Small residues, exposed backbone and a few charged side chains pose a chemical problem: a binder must cover them while replacing the hydrogen bonds they would otherwise make with water. This site, on PTS sugar transporter subunit IIB from Clostridium, has such a stretch where a loop enters a helix, with more hydrophobic patches nearby.

Target sequence: MKIIIFCAAGNTARLLVEKMEIEAEARGLDIYIKIFLEGQIEKQVDELDLVLIAPEIAYILPKVKEIYEPEGIPVDVISAVDFSVVNGEKVLNFALDLLEEKEIYC

Starting minibinder, 87 residues: GPYYYDDYYSQAFEIELEKDGELYPGDLVLVSESKEYKDKPALRVFLLVLDENGNPALFVPSGRMTLDEVKALLAEKGYTILSMEEQ

Predicted starting complex, target first:
Amino acid sequence: MKIIIFCAAGNTARLLVEKMEIEAEARGLDIYIKIFLEGQIEKQVDELDLVLIAPEIAYILPKVKEIYEPEGIPVDVISAVDFSVVNGEKVLNFALDLLEEKEIYC
Amino acid sequence: GPYYYDDYYSQAFEIELEKDGELYPGDLVLVSESKEYKDKPALRVFLLVLDENGNPALFVPSGRMTLDEVKALLAEKGYTILSMEEQ
Repeated sequence: MKIIIFCAAGNTARLLVEKMEIEAEARGLDIYIKIFLEGQIEKQVDELDLVLIAPEIAYILPKVKEIYEPEGIPVDVISAVDFSVVNGEKVLNFALDLLEEKEIYC
Repeated sequence: GPYYYDDYYSQAFEIELEKDGELYPGDLVLVSESKEYKDKPALRVFLLVLDENGNPALFVPSGRMTLDEVKALLAEKGYTILSMEEQ
């Protein structure tokens, strides 16, 4: 499964991704997560399953939805609490819940 | 540089701090509603500082702070800013 995370600055996001990857490996999940900066909203990524947005830039959500939701790709904002404590397990669970919801409706 | 969407403007930095001989990486994001965001307190400030183990050492999710006020807070907490790289 392929995930993009949009953030404003990369120190927290890189650590969050590392913790998400550790948790995914422990569960035997094959995930690929790429970090983009706010200025990279218009980039195209093939075979994308999910887009997450860091809470610090939550205001970009309508624009990111406009780009990706027509392609059947869910978009949502990471919990500020989970982001601030760098909770890779809870953010991974959030990602999987969004993907499960997409599967039900598709 | 600053990013713009529907009158929201952000300025973001990857920062490196020093306190008591230890290095602390972090992120600072200032979001405002004004094109002249440099002259006004930010609507939102996200300041997150990580310790040597990657755990949060400082988190300030506050609004209505200027960049200078953020720098003053860091100094009050005993941090020295080694670098601020605008994103």

The binder met the site mainly through its strands. Each mutant was compared with the parent sequence, meaning the best design up to that point. Nothing was measured experimentally; all structures and binding effects were computational predictions.

## Mutant 1: P56Y

Introducing P56Y into the binder decreased its predicted affinity. The loop proline had rested against target Val85, and tyrosine reached Ser84 as well. Elsewhere, however, binder Tyr3 and Tyr5 lost contacts, so the larger ring may have shifted the overall fit.

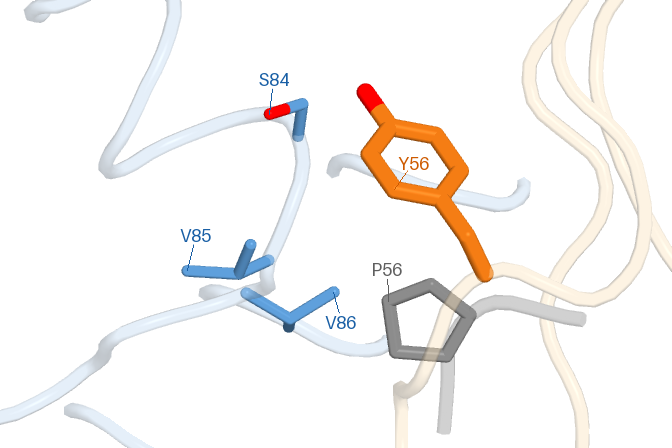
P56Y, with the old side chain gray, the new one orange, and target Ser84, Val85 and Val86 blue. Throughout, dashed lines are the polar contacts of just the one model drawn; only those that persist from model to model count as bonds in the text.

## Mutant 2: Y5E+G26N+L48Q+F59L

The Y5E+G26N+L48Q+F59L variant was predicted to bind far less strongly than the parent sequence, and it could not be placed reliably. Binder Gly26 had hydrogen-bonded through its backbone to target Asn11, while the other replaced residues supplied packing. Making packing positions polar may have hurt, but no change was isolated.

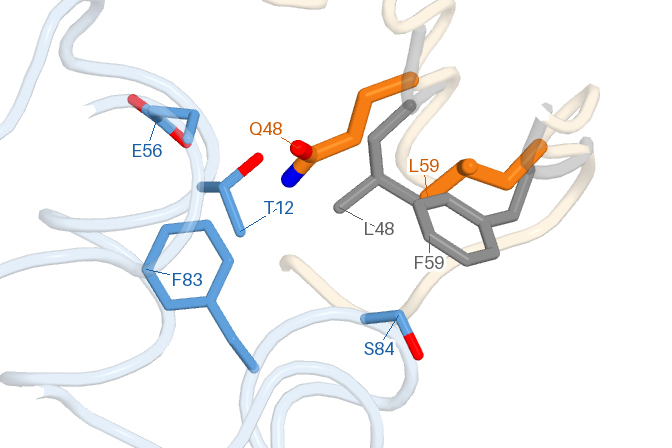
L48Q+F59L overlaid on the parent pose, near target Thr12, Glu56, Phe83 and Ser84.

## Mutant 3: Y5M+Y8M+E14L+G54Y

According to the prediction, Y5M+Y8M+E14L+G54Y made the binder far worse at holding the target. Both methionines still made contact, and the new tyrosine met target Leu15. Replacing binder Glu14, however, removed a salt bridge to target Arg14 and a hydrogen bond to the Gly10 backbone, which plausibly contributed to the loss.

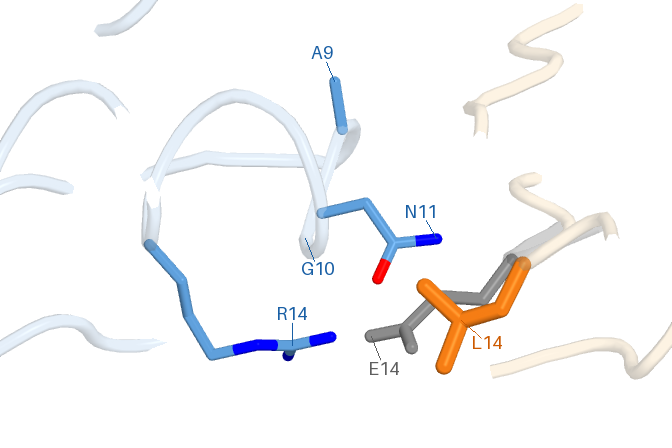
E14L beside target Ala9, Gly10, Asn11 and Arg14.

## Mutant 4: P25D

Relative to the parent sequence, P25D left predicted complex formation essentially unaffected. Aspartate leaned on target Asn11, which proline had only grazed, but the added contact brought no clear benefit and the change was not kept.

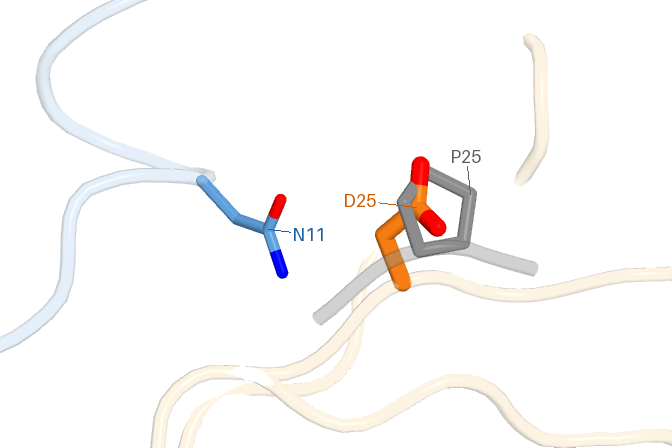
P25D beside target Asn11.

## Mutant 5: D27N

Introducing D27N sharply decreased predicted affinity and left no dependable binding pose. Binder Asp27 had hydrogen-bonded to the backbone of target Asn11 and Thr12, and to the Thr12 side chain. These residues lie at the start of a helix, where exposed backbone NH groups welcome an anion. Asparagine is similar in size but neutral, which suggests that the carboxylate itself mattered.

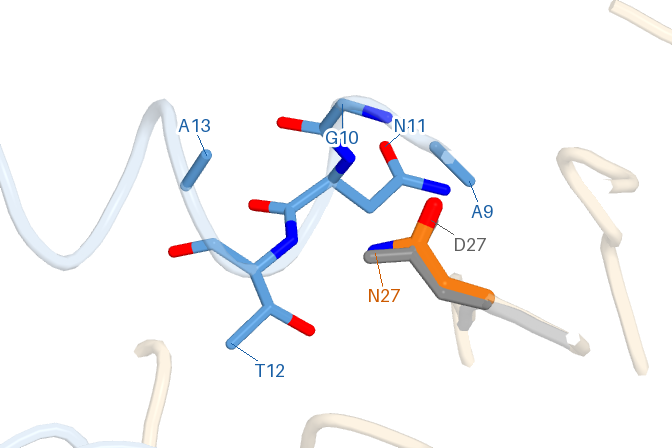
D27N overlaid on the parent pose, beside target Ala9 through Ala13.

## Mutant 6: L50Y

The L50Y variant was predicted to bind more strongly than the parent sequence. Leucine, on the binder's fourth strand, had contacted target Leu15. Tyrosine kept that contact, added packing against target Thr12 and Val86, and hydrogen-bonded to Thr12 and the Ser84 backbone. A ring tipped with a hydroxyl apparently suited this partly greasy, partly polar spot. This mutant became the parent sequence.

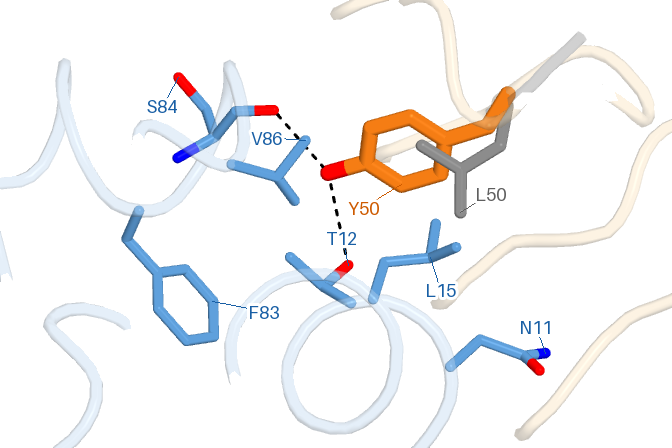
L50Y among target Thr12, Leu15, Ser84 and Val86.

## Mutant 7: Y5F+F13Y+V31N+L48D

In the prediction, Y5F+F13Y+V31N+L48D made the binder much worse at holding the target, with no trustworthy placement. Binder Val31 had touched target Tyr59, and binder Leu48 had covered target Thr12, Phe83 and Ser84. Burying polar replacements there could be costly, though the aromatic swaps might also have contributed.

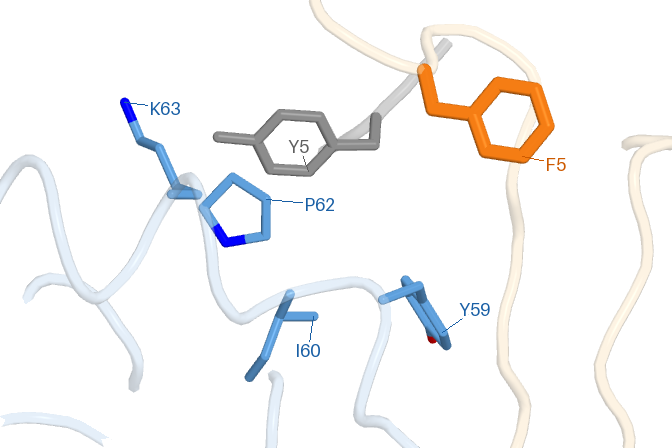
Y5F overlaid on the parent pose, near target Tyr59, Ile60, Pro62 and Lys63.

## Mutant 8: Y4F+A12T+I15L+D27L

Compared with the parent sequence, Y4F+A12T+I15L+D27L strongly disfavored complex formation in the model, and the geometry became uncertain. Leucine cannot reproduce the side-chain hydrogen bonds of binder Asp27, a likely liability. Threonine also added bulk where binder Ala12 had met target Ala8.

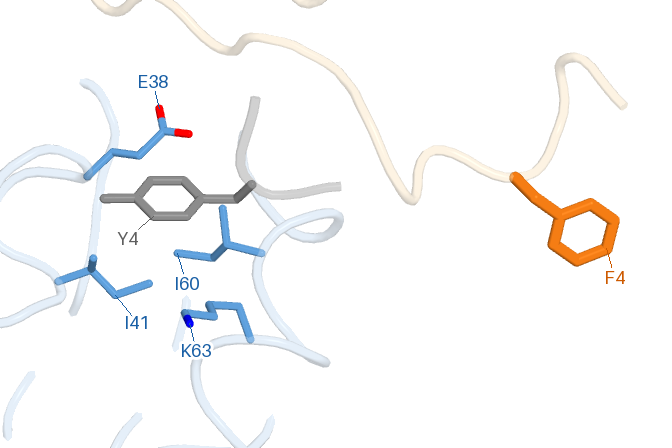
Y4F overlaid on the parent pose, with target Glu38, Ile41, Ile60 and Lys63.

## Mutant 9: G1D+A12L+E14G+F59Y

Introducing G1D+A12L+E14G+F59Y greatly decreased computed affinity, and no convincing complex emerged. Glycine removed the binder carboxylate that had paired with target Arg14 and may have loosened the strand, while leucine may have crowded target Ala8. Their effects could not be separated.

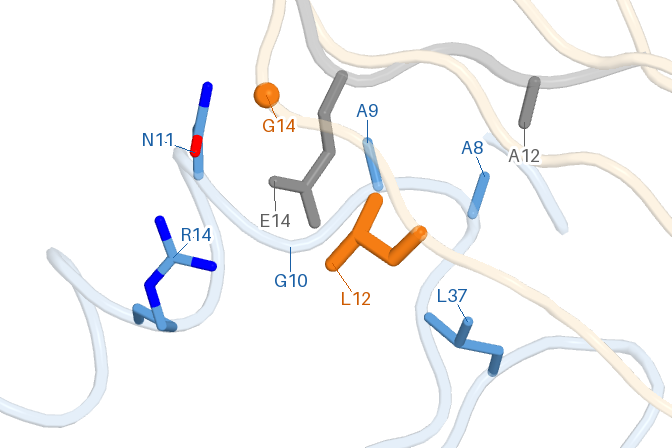
E14G+A12L near target Ala8, Ala9, Gly10 and Arg14.

## Mutant 10: Y4R+F13V+E14A+F46I

The Y4R+F13V+E14A+F46I variant was expected to bind far more weakly than the parent sequence, and its position was unresolved. It gave up binder Glu14 along with the Phe46 ring that had lain against target Glu56. Either loss could have mattered.

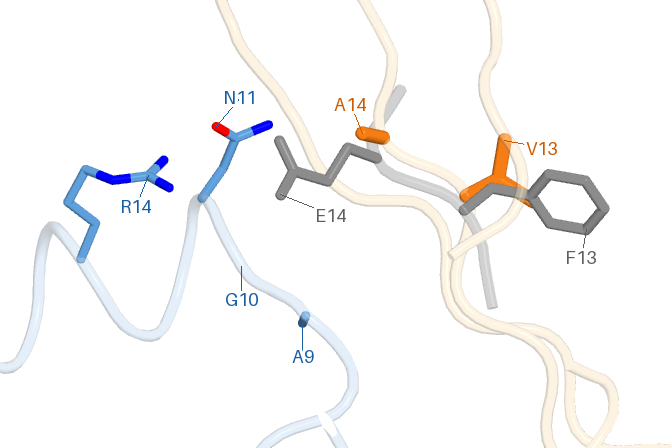
E14A+F13V near target Ala9, Gly10, Asn11 and Arg14.

## Mutant 11: G1L+Y4W+A12I+D27N

According to the prediction, G1L+Y4W+A12I+D27N left the binder much less able to hold the target, without a reliable pose. D27N had already been damaging alone, so disturbing the hydrogen bonds to target Asn11 and Thr12 may have been enough. Little could be learned about the other changes.

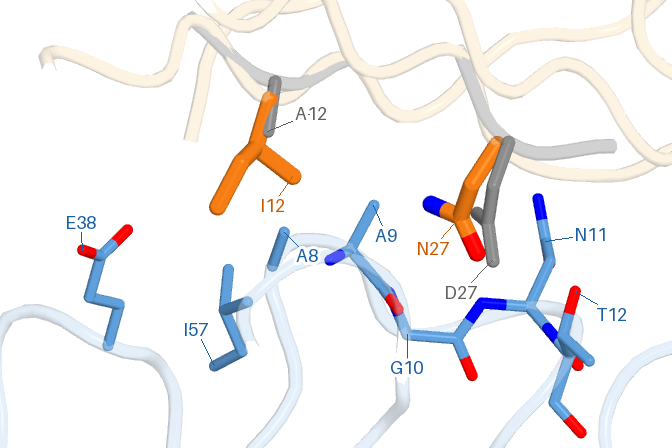
D27N+A12I overlaid on the parent pose, beside target Ala8 through Thr12.

## Mutant 12: Y5R+Y8F+E14S+Q87H

Relative to the parent sequence, Y5R+Y8F+E14S+Q87H was predicted to disfavor complex formation. Binder Phe8 still met target Tyr59 and the histidine reached target Leu37, but the arginine lost the contact with target Ile60. Serine, short and neutral, kept neither the salt bridge to target Arg14 nor the hydrogen bond to Gly10, probably part of the cost.

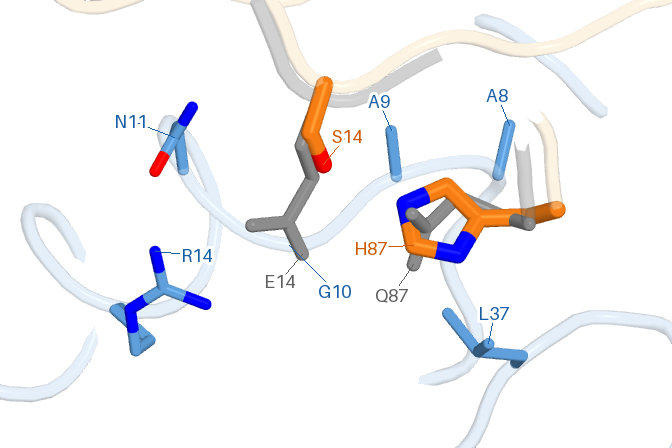
E14S+Q87H near target Ala9, Gly10, Arg14 and Leu37.

## Mutant 13: Y5S+D6E+P25L+F59I

Introducing Y5S+D6E+P25L+F59I increased predicted affinity. The contacts did not readily explain why. Serine gave up packing against target Ile60, glutamate found no lasting partner, leucine only brushed target Asn11, and isoleucine met target Ser84 as phenylalanine had. Binder Glu14 did gain contact with target Asn11. All four changes joined L50Y in the parent sequence, with none individually credited.

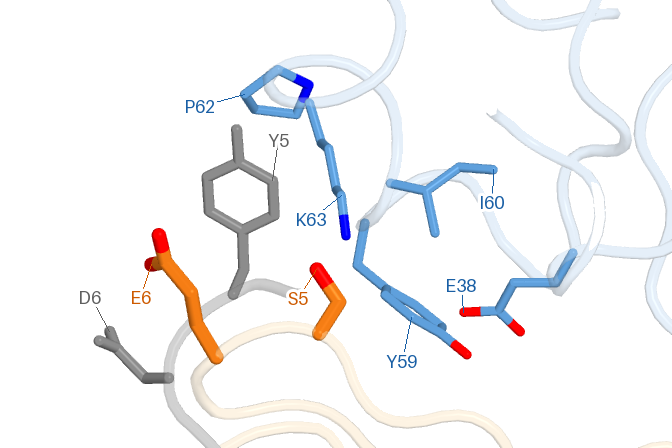
Y5S+D6E with target Glu38, Tyr59, Ile60 and Lys63.

## Mutant 14: G26A

The G26A variant was predicted to bind about as strongly as the parent sequence. The hydrogen bond to target Asn11 came from the binder's backbone and survived the added methyl group. Glycine was retained.

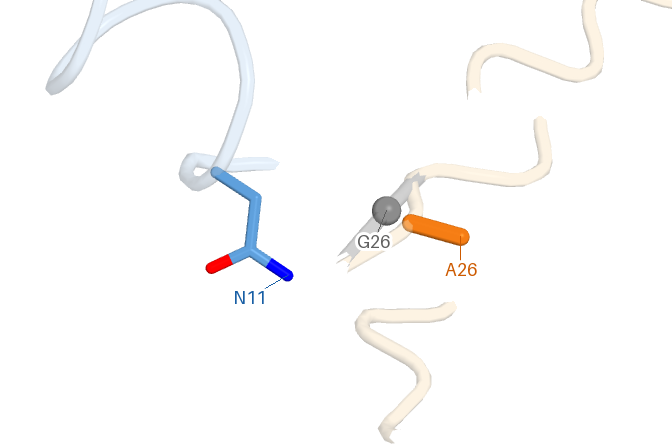
G26A beside target Asn11.

## Mutant 15: L48F

In the model, L48F made the binder no better or worse at holding the target. Phenylalanine covered target Thr12, Phe83 and Ser84 just as leucine had, suggesting that either hydrophobic shape would serve. Leucine stayed.

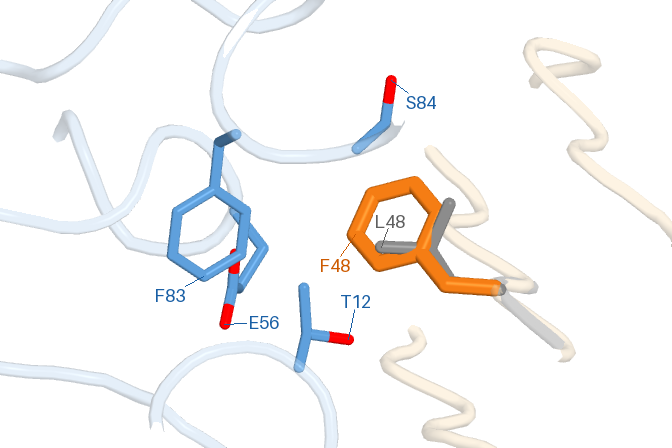
L48F among target Thr12, Glu56, Phe83 and Ser84.

## Mutant 16: I15M

Compared with the parent sequence, I15M left computed complex formation about the same. Both residues merely skimmed target Asn11 from the binder's second strand, and the change was dropped.

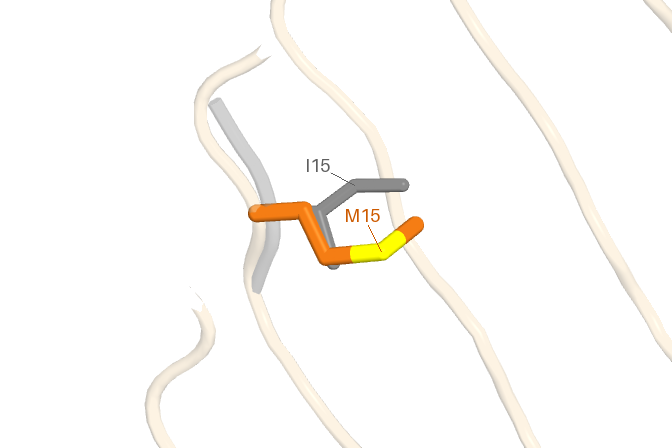
I15M, with no target residue near enough to draw.

## Mutant 17: Y8M+D27R+Y50H+G54F

Introducing Y8M+D27R+Y50H+G54F severely decreased predicted affinity and left the binding mode uncertain. Arginine put a long, positive side chain where aspartate had capped the target helix, a probable mismatch. The mutant also replaced binder Tyr50, so the loss could not be assigned to charge reversal alone.

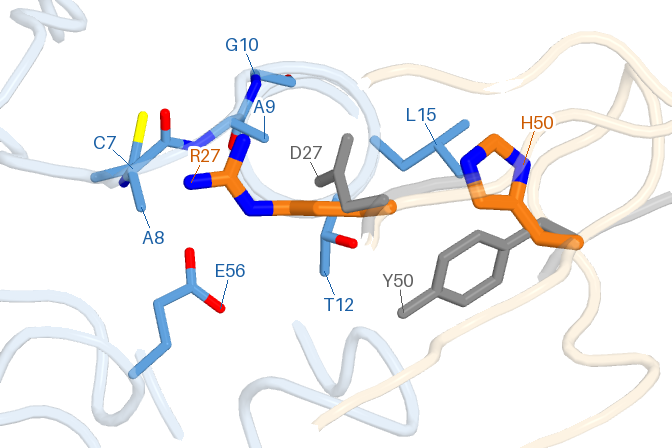
D27R+Y50H overlaid on the parent pose, near target Ala9, Gly10, Thr12 and Leu15.

## Mutant 18: E16V

The E16V variant was expected to bind about as well as the parent sequence. Neither residue at this second-strand position made persistent contact with the target, and the change was not kept.

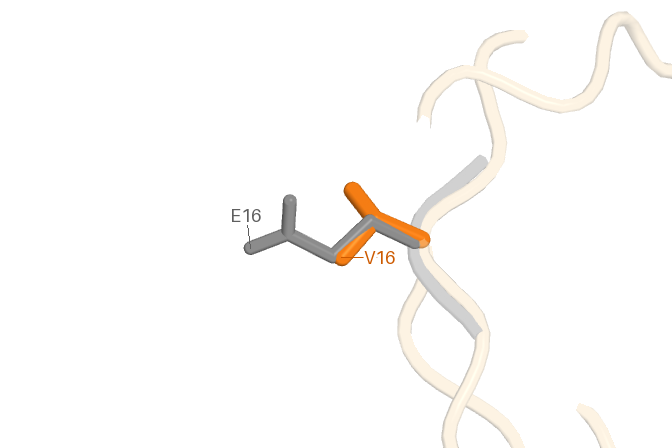
E16V, with no target residue within drawing range.

## What the predictions favor

The best design carried Y5S+D6E+P25L+L50Y+F59I. It was predicted to bind far better than the starting design, through a confidently modelled interface.

Final sequence: GPYYSEDYYSQAFEIELEKDGELYLGDLVLVSESKEYKDKPALRVFLLVYDENGNPALIVPSGRMTLDEVKALLAEKGYTILSMEEQ

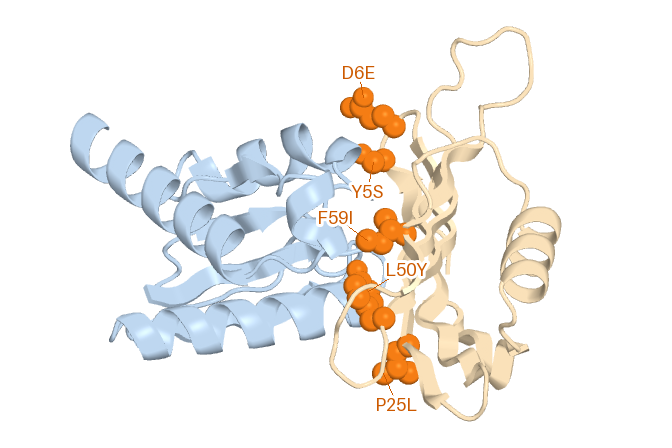
The final complex, with the target pale blue, the binder pale orange and the changed side chains as orange spheres.

The predictions favor carboxylates facing the start of the target helix. Binder Asp27, bonded to target Asn11 and Thr12, has the clearest support, since even asparagine could not stand in. Binder Glu14 reaches target Gly10 and Arg14, and every mutant lacking it fared worse, although each carried other changes.

Beside these acids, the predictions favor tyrosine at binder position 50, combining packing with hydrogen bonds, and leucine or phenylalanine at position 48. The best design also kept binder Ala12, Val29 and Phe46 over target Ala8 and Glu56, and binder Tyr8, Ser10 and Val31 around target Tyr59, though none was tested alone. The single substitutions tried at binder positions 15, 16, 25 and 26 made little difference.

The predictions argue against neutralizing either acid or putting tyrosine in place of binder Pro56. More tentatively, because the evidence came from combined changes, they also discourage bulk at binder position 12 and polar side chains at positions 31 and 48.